A loop tyrosine, set beside a proline, marked the site on the periplasmic divalent cation tolerance protein from Pseudomonadota against which a nanobody was redesigned. All structures and binding effects described here were computed, and none was measured.

Target sequence: MHSQYIQLQVTVNDRKLAEQLIRALLQKRLIACGQCLPKMDSYYQWQGKIAIDEEYLLLLKTRRQHYQAAEQMIIKHHPYETPEIIATDIAVGHKAYLTWIQDET

Starting nanobody: QVQLQESGGGLVQAGGSLRLSCAVSGISSSRYVAYWYRQAPGKQRELVAIIFIIGDTDYADSAKGRFTISRDNTKNTVYLQMDNLKPEDTAVYYCNALAGRTNYWGQGTQVTVSS

Computed backbone of the complex, before any changes:
């Protein structure tokens, strides 16, 4: 059983790119809401070593039916070859807020 | 090896125009976000203009209406057209490309605007 509503988690390495991407997704009504969190340190495996980079985490609220279109738009804008784009189910939420997500996507 | 090389700087009278070029090699012309920054003596480096991978642009308030960033994918070159130049535009101008997880920088080109 899975929710109609999802939150995408996307990382980018530039604040202006984050803003551009959120605006593009909003304009296409592929998301209802996007947050860009403050700059963070990301730790990851890269070519056999641990790399550390500064990144921004994007939290994007939408409906499950929009995942594929949102993913394609994110890939198109993203400088990474393999960008972090994952989704989690919104298991429960304030009904008016979830209805708003439906109305705005 | 990724290399960015700026050119087109120089001395110009107030009200004049210059076009800066940033020749990019070592990365595909459609796979980087490009920026122009500038740094005046004793000041912090500041963003001037951005061109995103898909071709959209953004500008600092000080540049809007006077400066235009563009990209020629055939030549893999990024441009900054600067019109109606003012003495306060005097700075070293740097291009920067964000490709993958790395920012690549040019060495800068001096722009000097005399009154």
């Amino acid at each position: 059983m899975h929710s109609q509503y999802i939150q995408l988690q996307v990382t980018v390495n530039d604040r202006k790119l984050a803003e551009q991407l959120i605006r593009a997704l909003l304009q296409k009504r592929l998301i209802a809401c996007g947050q860009c969190l403050p700059k963070m340190d990301s730790y990851y495996q890269w070519q056999g070593k641990i790399a550390i980079d500064e990144e921004y985490l994007l939290l994007l609220k939408t409906r499950r039916q929009h995942y594929q279109a949102a993913e394609q738009m994110i890939i198109k804008h993203h400088p990474y070859e393999t960008p972090e784009i994952i989704a989690t189910d919104i298991a429960v939420g304030h009904k008016a807020y979830l209805t708003w997500i439906q109305d705005e996507t | 090896q990724v290399q960015l090389q700026e050119s087109g700087g120089g001395l110009v009278q107030a009200g004049g125009s210059l076009r800066l070029s940033c020749a990019v090699s070592g990365i595909s012309s459609s796979r980087y976000v490009a920026y122009w920054y500038r740094q005046a003596p004793g000041k912090q480096r500041e963003l001037v203009a951005i061109i995103f991978i898909i071709g959209d642009t953004d500008y600092a308030d000080s540049a809007k209406g006077r400066f235009t960033i563009s990209r020629d994918n055939t030549k893999n070159t990024v441009y900054l057209q600067m019109d109606n130049l003012k003495p306060e535009d005097t700075a070293v101008y740097y291009c920067n490309a964000l490709a993958g997880r790395t920012n690549y920088w040019g060495q800068g080109t001096q722009v000097t605007v005399s009154s």

Residues were numbered sequentially along each chain, not by an antibody scheme. In the starting model, the binder's CDR3 reached that tyrosine, Y80, along with target N13, D14, Y44, D53, E55 and P79. CDR2 lay against the target's helical residues K16, L17, Q20, K76 and H77, while CDR1 met target D14 and H78. Each round made replacements in the working design, the best found up to that point, and was judged against it.

Round 1 tested D58E/T102R. Binder D58 in CDR2 had formed a salt bridge with target K16, while T102 in CDR3 had no stable partner. The predicted binding call was a gain, and both replacements were kept. E58 preserved the bridge and rested against K16, though close to the like-charged target E19, and R102 grazed target N13. The longer acid may have fitted the lysine better, but neither replacement was tested alone.

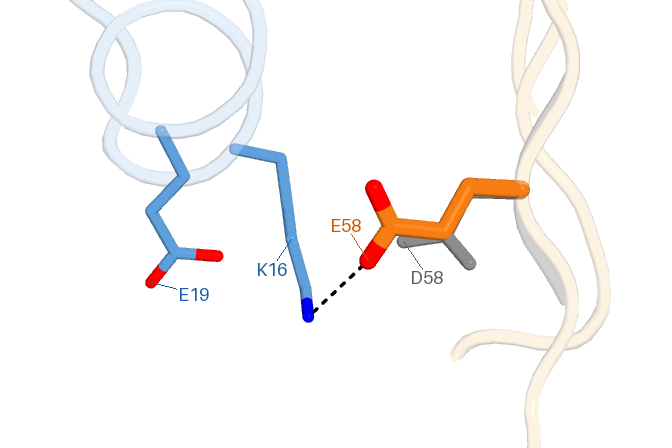
D58E beside target K16 and E19, with the old side chain gray, the new one orange and target residues blue. The close-ups each come from a single predicted structure, whose polar contacts are dashed; the text counts only contacts that most of the models share.

Round 2 introduced V33I in CDR1, where valine had made no lasting contact. Modelled recognition of the target improved over the working design, and I33 was carried forward. The isoleucine reached target L17, suggesting that one extra carbon closed a small hydrophobic gap.

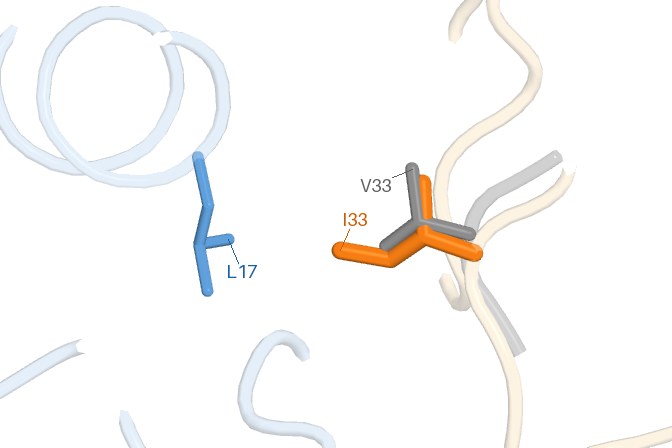
V33I with target L17.

Round 3 combined D56V/N103R. Binder D56 in CDR2 had hydrogen-bonded to target Q20, and N103 in CDR3 had lacked a regular partner. The variant was expected to bind more tightly and became the working design. V56 only brushed Q20, whereas R103 formed a salt bridge with target D14. The new charge pair plausibly outweighed the lost hydrogen bond, although the two effects were not separated.

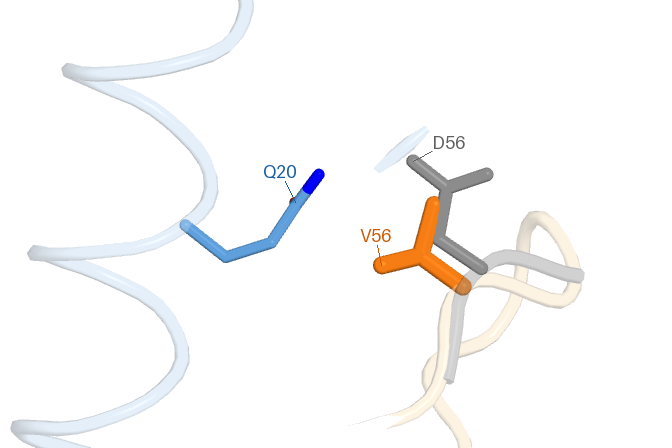
D56V with target Q20.

Round 4 made L98A/R101K in CDR3. L98 had leaned on target N13 and D14. R101 had lain against target Y44 and Y80, hydrogen-bonded to the latter and formed salt bridges with target D53 and E55. The computed call was a large loss of binding. K101 still met the tyrosines but lost the bridges and hydrogen bond, and A98 merely skimmed target P79. Binder I33 gained contact with P79, while G100 lost its backbone bond to N13. Lysine probably could not reproduce the reach of arginine's broad guanidinium group, and the small alanine may also have loosened the loop.

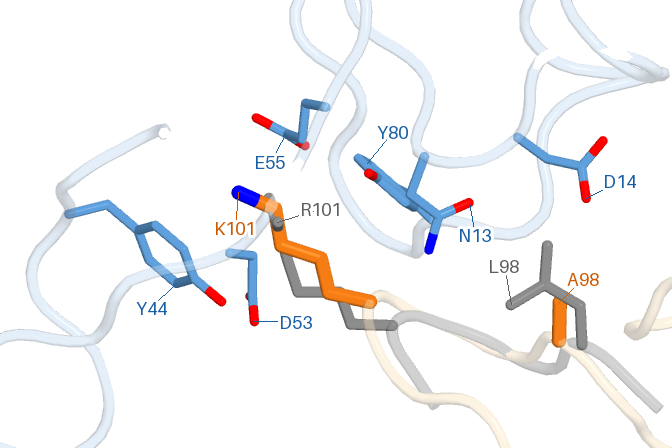
L98A/R101K among target N13, D14, Y44, D53, E55 and Y80.

Round 5 tested I50Q/I53Q in CDR2, where the isoleucines had contacted target K16 and P79, respectively. Predicted recognition was far poorer than in the working design. The variant could not be placed reliably, so its contacts were unknown. Polar amides may have been poor partners for the lysine's hydrocarbon stem and the proline ring.

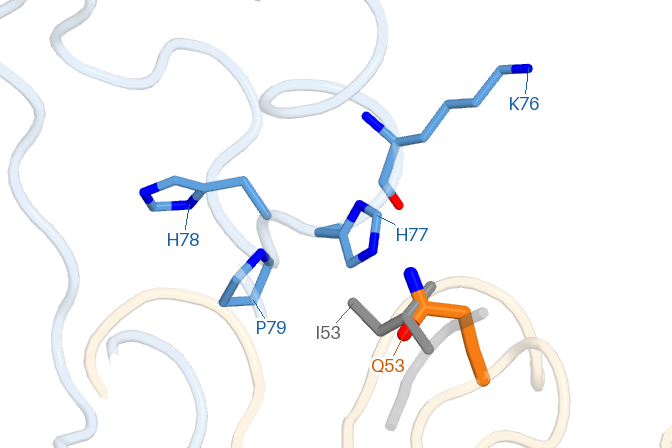
I53Q, laid onto the earlier design's pose, near target I75, K76, H78 and P79.

Round 6 introduced Y35H in CDR1. The tyrosine had both hydrogen-bonded to target D14 and pressed against it. The variant was expected to bind less tightly than the working design. H35 kept the bond but not the packing, while binder I33 reached target P79 and R103 bonded to the backbone of target N13. The larger ring therefore seemed to supply useful surface as well as a polar group.

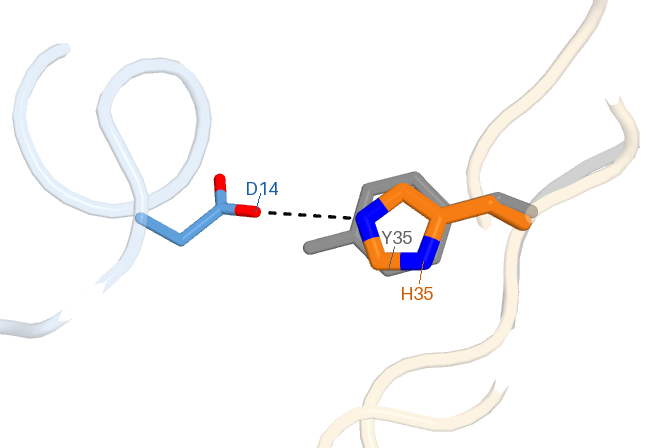
Y35H with target D14.

Round 7 paired F52N/I54H in CDR2. F52 had spanned target K16, L17 and Q20, and I54 had sat against target K76 and H77. The predicted call was a severe loss of binding. No dependable arrangement of the complex emerged, perhaps because two hydrophobic contacts with the target's helices were made polar at once.

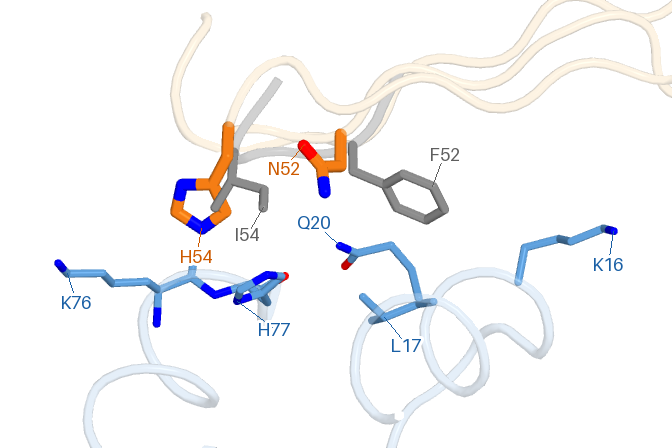
F52N/I54H, superposed on the earlier pose, with target K16, L17, Q20, K76 and H77.

Round 8 tested I54V/L98V. Binder I54 had contacted target K76 and H77, and L98 had contacted target N13 and D14. Computed recognition improved, and both valines entered the working design. V54 kept its partners, and V98 lightly touched target N13, D14 and P79. Binder I33 now also met target D14, Y35 met target K16, and R102 took over the salt bridge to target D53 from R101. Smaller side chains may have let neighboring residues settle closer, though the share of each valine was unresolved.

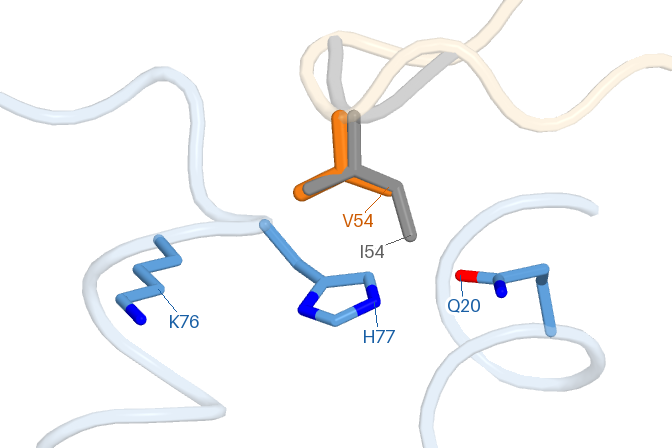
I54V near target Q20, K76 and H77.

Round 9 made V98L/R103D in CDR3. V98 had grazed target N13, D14 and P79, and R103 had formed a salt bridge with D14. The variant was predicted to bind far less tightly, and its position on the target was uncertain. Since earlier designs had accommodated L98, the likelier cause was an acid facing D14, turning attraction into repulsion.

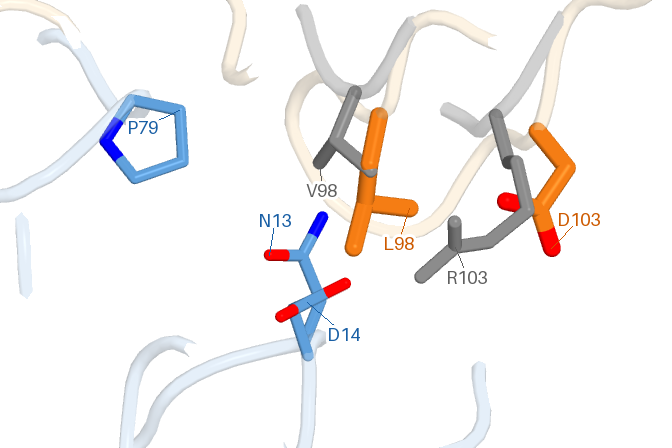
V98L/R103D, overlaid on the earlier pose, with target N13, D14 and P79.

Round 10 combined Y35S/F52M. Binder Y35 had hydrogen-bonded to target D14 and lain against D14 and K16, while F52 had covered target K16, L17 and Q20. The modelled binding call was a loss. M52 retained the phenylalanine's partners, but S35 made no sustained contact. Binder I33 left D14, and framework L47 met K16. Serine was probably too short to reach, although methionine may have carried its own cost.

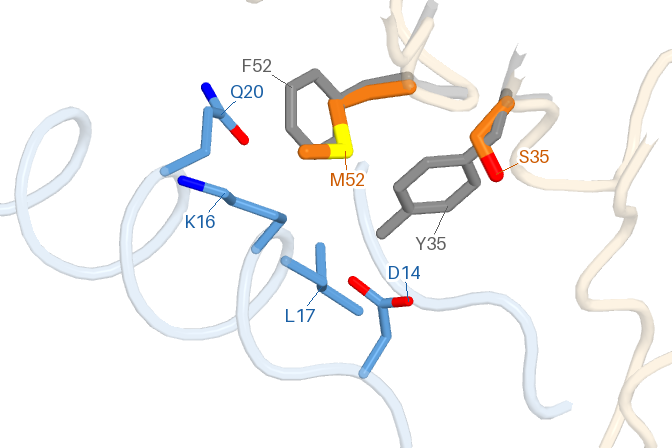
Y35S/F52M with target D14, K16, L17 and Q20.

Round 11 tested R31N/Y35N in CDR1. R31 had hydrogen-bonded to the backbone of target H78, and Y35 had engaged target D14 and K16. Predicted recognition fell far below that of the working design. No trustworthy complex was obtained. Asparagine can form hydrogen bonds, but may have lacked the length needed at either position.

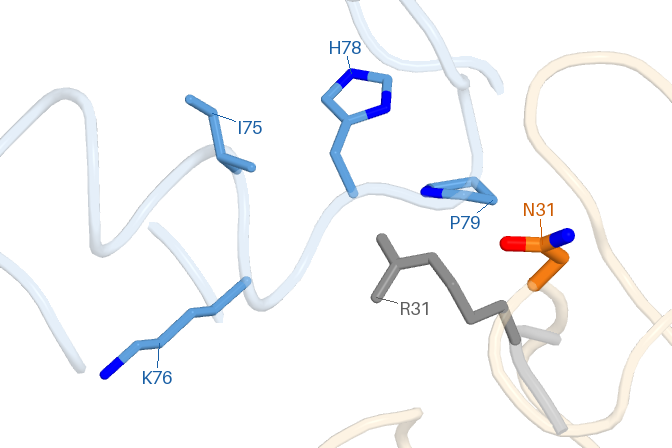
R31N, laid onto the earlier pose, near target I75, K76, H78 and P79.

Round 12 paired F52L/R102V. Binder F52 had rested on target K16, L17 and Q20, and R102 had formed a salt bridge with target D53. The variant was expected to bind much more weakly. Its contacts could not be assigned with confidence, but valine could not sustain a charge pair, and leucine presumably covered the helix less well than a flat ring.

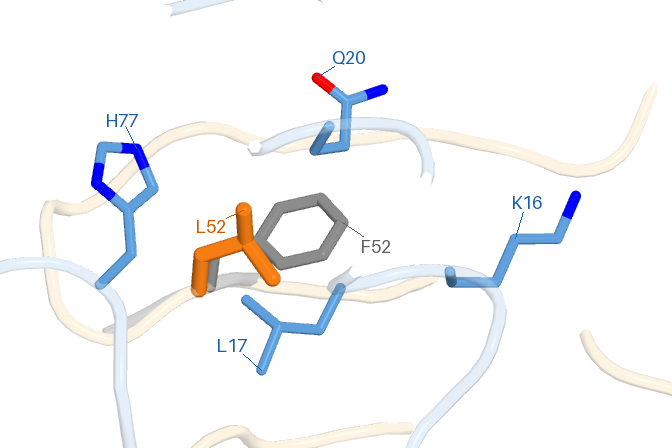
F52L with target K16, L17, Q20 and H77.

Round 13 made R101T/R102K in CDR3. R101 had lain against target Y44 and Y80 and paired with target E55, while R102 had paired with target D53. The computed call was a large loss of binding, with no reliable placement of the nanobody. Threonine offered neither the length nor the charge of arginine, and a remaining positive charge at 102 was apparently insufficient.

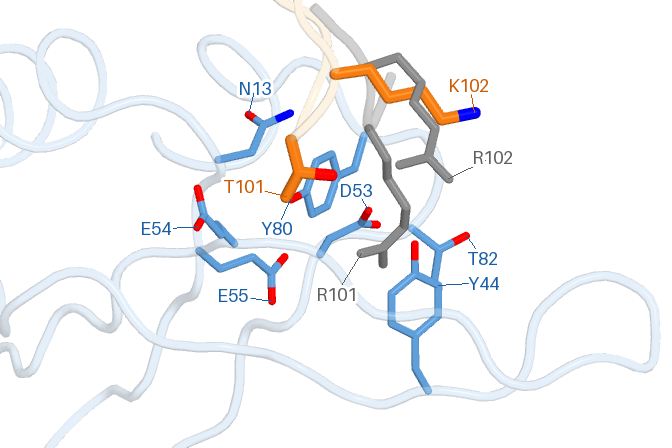
R101T/R102K, superposed on the earlier pose, with target residues including Y44, D53, E55 and Y80.

Round 14 tested V98T/R101F. Binder V98 had skimmed target N13, D14 and P79, and R101 had engaged target Y44, Y80 and E55. Modelled recognition was far poorer than in the working design. T98 kept the light contacts and F101 still met both tyrosines, but the E55 bridge disappeared. Binder I33 also lost target D14, and Y35 lost target K16. As in round 4, contact with the tyrosines seemed inadequate without a salt bridge, though position 98 changed in both variants.

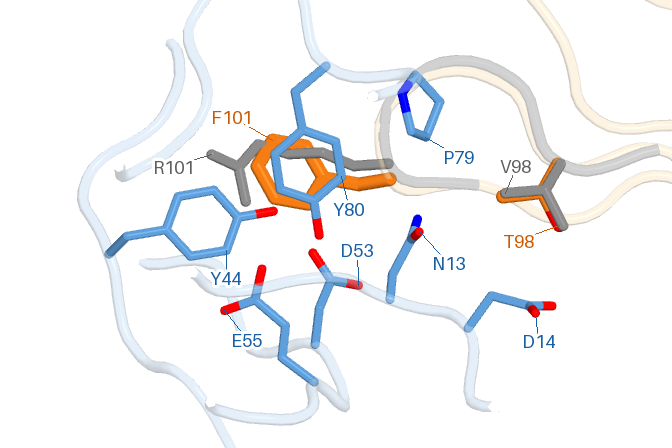
V98T/R101F among target N13, D14, Y44, D53, E55, P79 and Y80.

Round 15 introduced F52D alone, replacing the CDR2 ring that had covered target K16, L17 and Q20. The variant was predicted to bind far less tightly, and no convincing bound structure was found. An acid might in principle have paired with K16, but the result suggested that this patch needed nonpolar bulk instead.

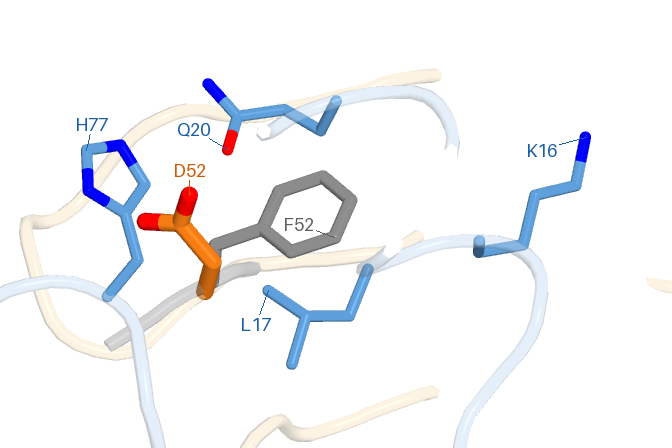
F52D, overlaid on the earlier pose, with target K16, L17, Q20 and H77.

Round 16 made I33P in CDR1, where isoleucine had contacted target D14 and L17. The predicted binding call was a heavy loss. P33 gave up both partners and met target P79, while binder I53 gained target H78. Besides uncovering L17, proline may have distorted the local backbone, since it restricts rotation and lacks an amide hydrogen.

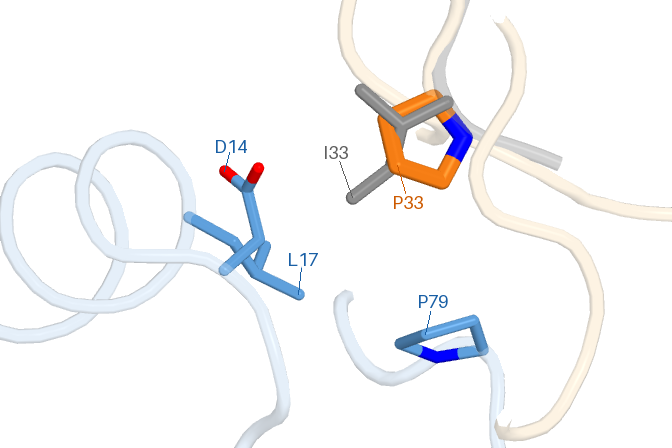
I33P with target D14, L17 and P79.

Round 17 combined Y35Q/F52I. Binder Y35 had engaged target D14 and K16, and F52 had spanned target K16, L17 and Q20. Computed recognition was much poorer, and the complex was too uncertain for contacts to be read. Removing both rings around K16 probably cost surface that a flexible amide and a branched aliphatic chain could not restore.

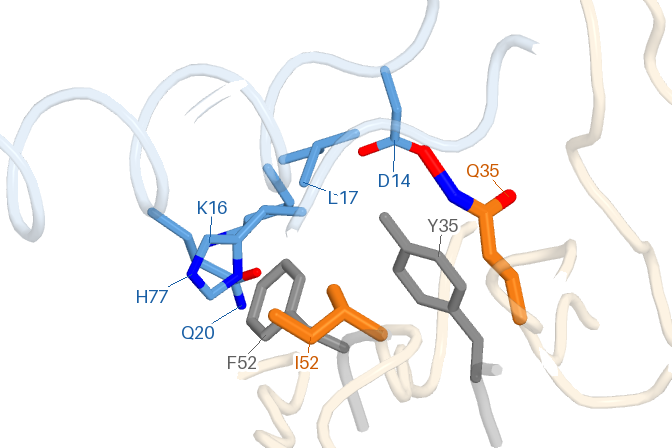
Y35Q/F52I with target D14, K16, L17, Q20 and H77.

Round 18 tested Y35R/R103F. Both binder residues had engaged target D14, Y35 through a hydrogen bond and packing that extended to target K16, and R103 through a salt bridge. The variant was expected to bind less tightly than the working design. R35 now formed a bridge with D14, and F103 rested on target N13. Binder L47 gained K16, while I33 lost D14. Moving the positive charge apparently did not make up for losing the tyrosine and the original bridge.

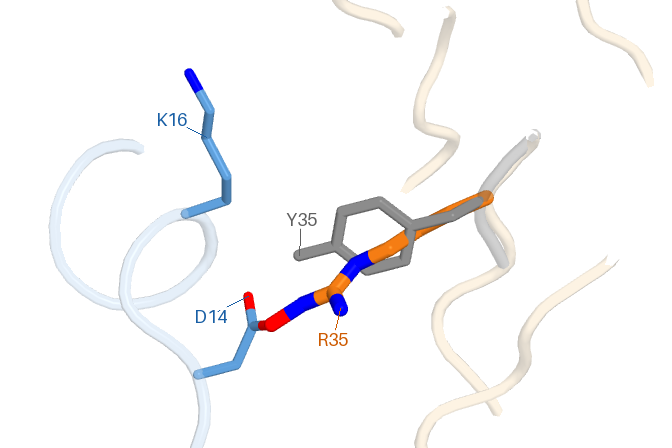
Y35R with target D14 and K16.

The best design overall came from round 8 and carried V33I/I54V/D56V/D58E/L98V/T102R/N103R. It was predicted to bind far better than the starting nanobody, and its interface was modelled with confidence.

Final nanobody: QVQLQESGGGLVQAGGSLRLSCAVSGISSSRYIAYWYRQAPGKQRELVAIIFIVGVTEYADSAKGRFTISRDNTKNTVYLQMDNLKPEDTAVYYCNAVAGRRRYWGQGTQVTVSS

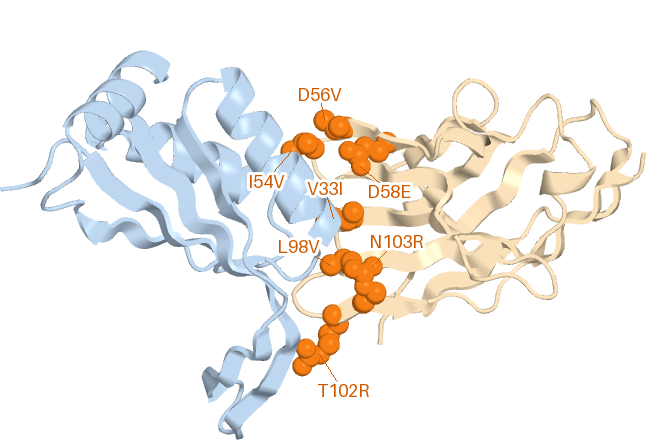
The whole final complex, with the target pale blue, the binder pale orange and side chains that differ from the start as orange spheres.

Taken together, the predictions favored a binder that met the target's acids with arginines and its helices with hydrophobic side chains. In CDR3, R101 lay against target Y44 and Y80 while pairing with E55, R102 paired with target D53, and R103 with target D14. The backbone of binder G100 bonded to target N13 and P79. In CDR1, the preferred residues were tyrosine at 35, for bonding to and covering target D14, and isoleucine at 33, for reaching target L17, with R31 retained against the backbone of target H78.

In CDR2, the models favored F52 across target K16, L17 and Q20, flanked by nonpolar residues at binder positions 50, 53, 54 and 56. Valines at 54 and 98 were preferred as a pair, whereas E58 held no steady contact in the final model. The changes to avoid, according to the predictions, were an acid at 52, proline at 33 and histidine at 35. Paired replacements also argued, less directly, against polar residues in the CDR2 patch, other substitutes for either aromatic ring, an acid facing target D14 and removal of the CDR3 arginines.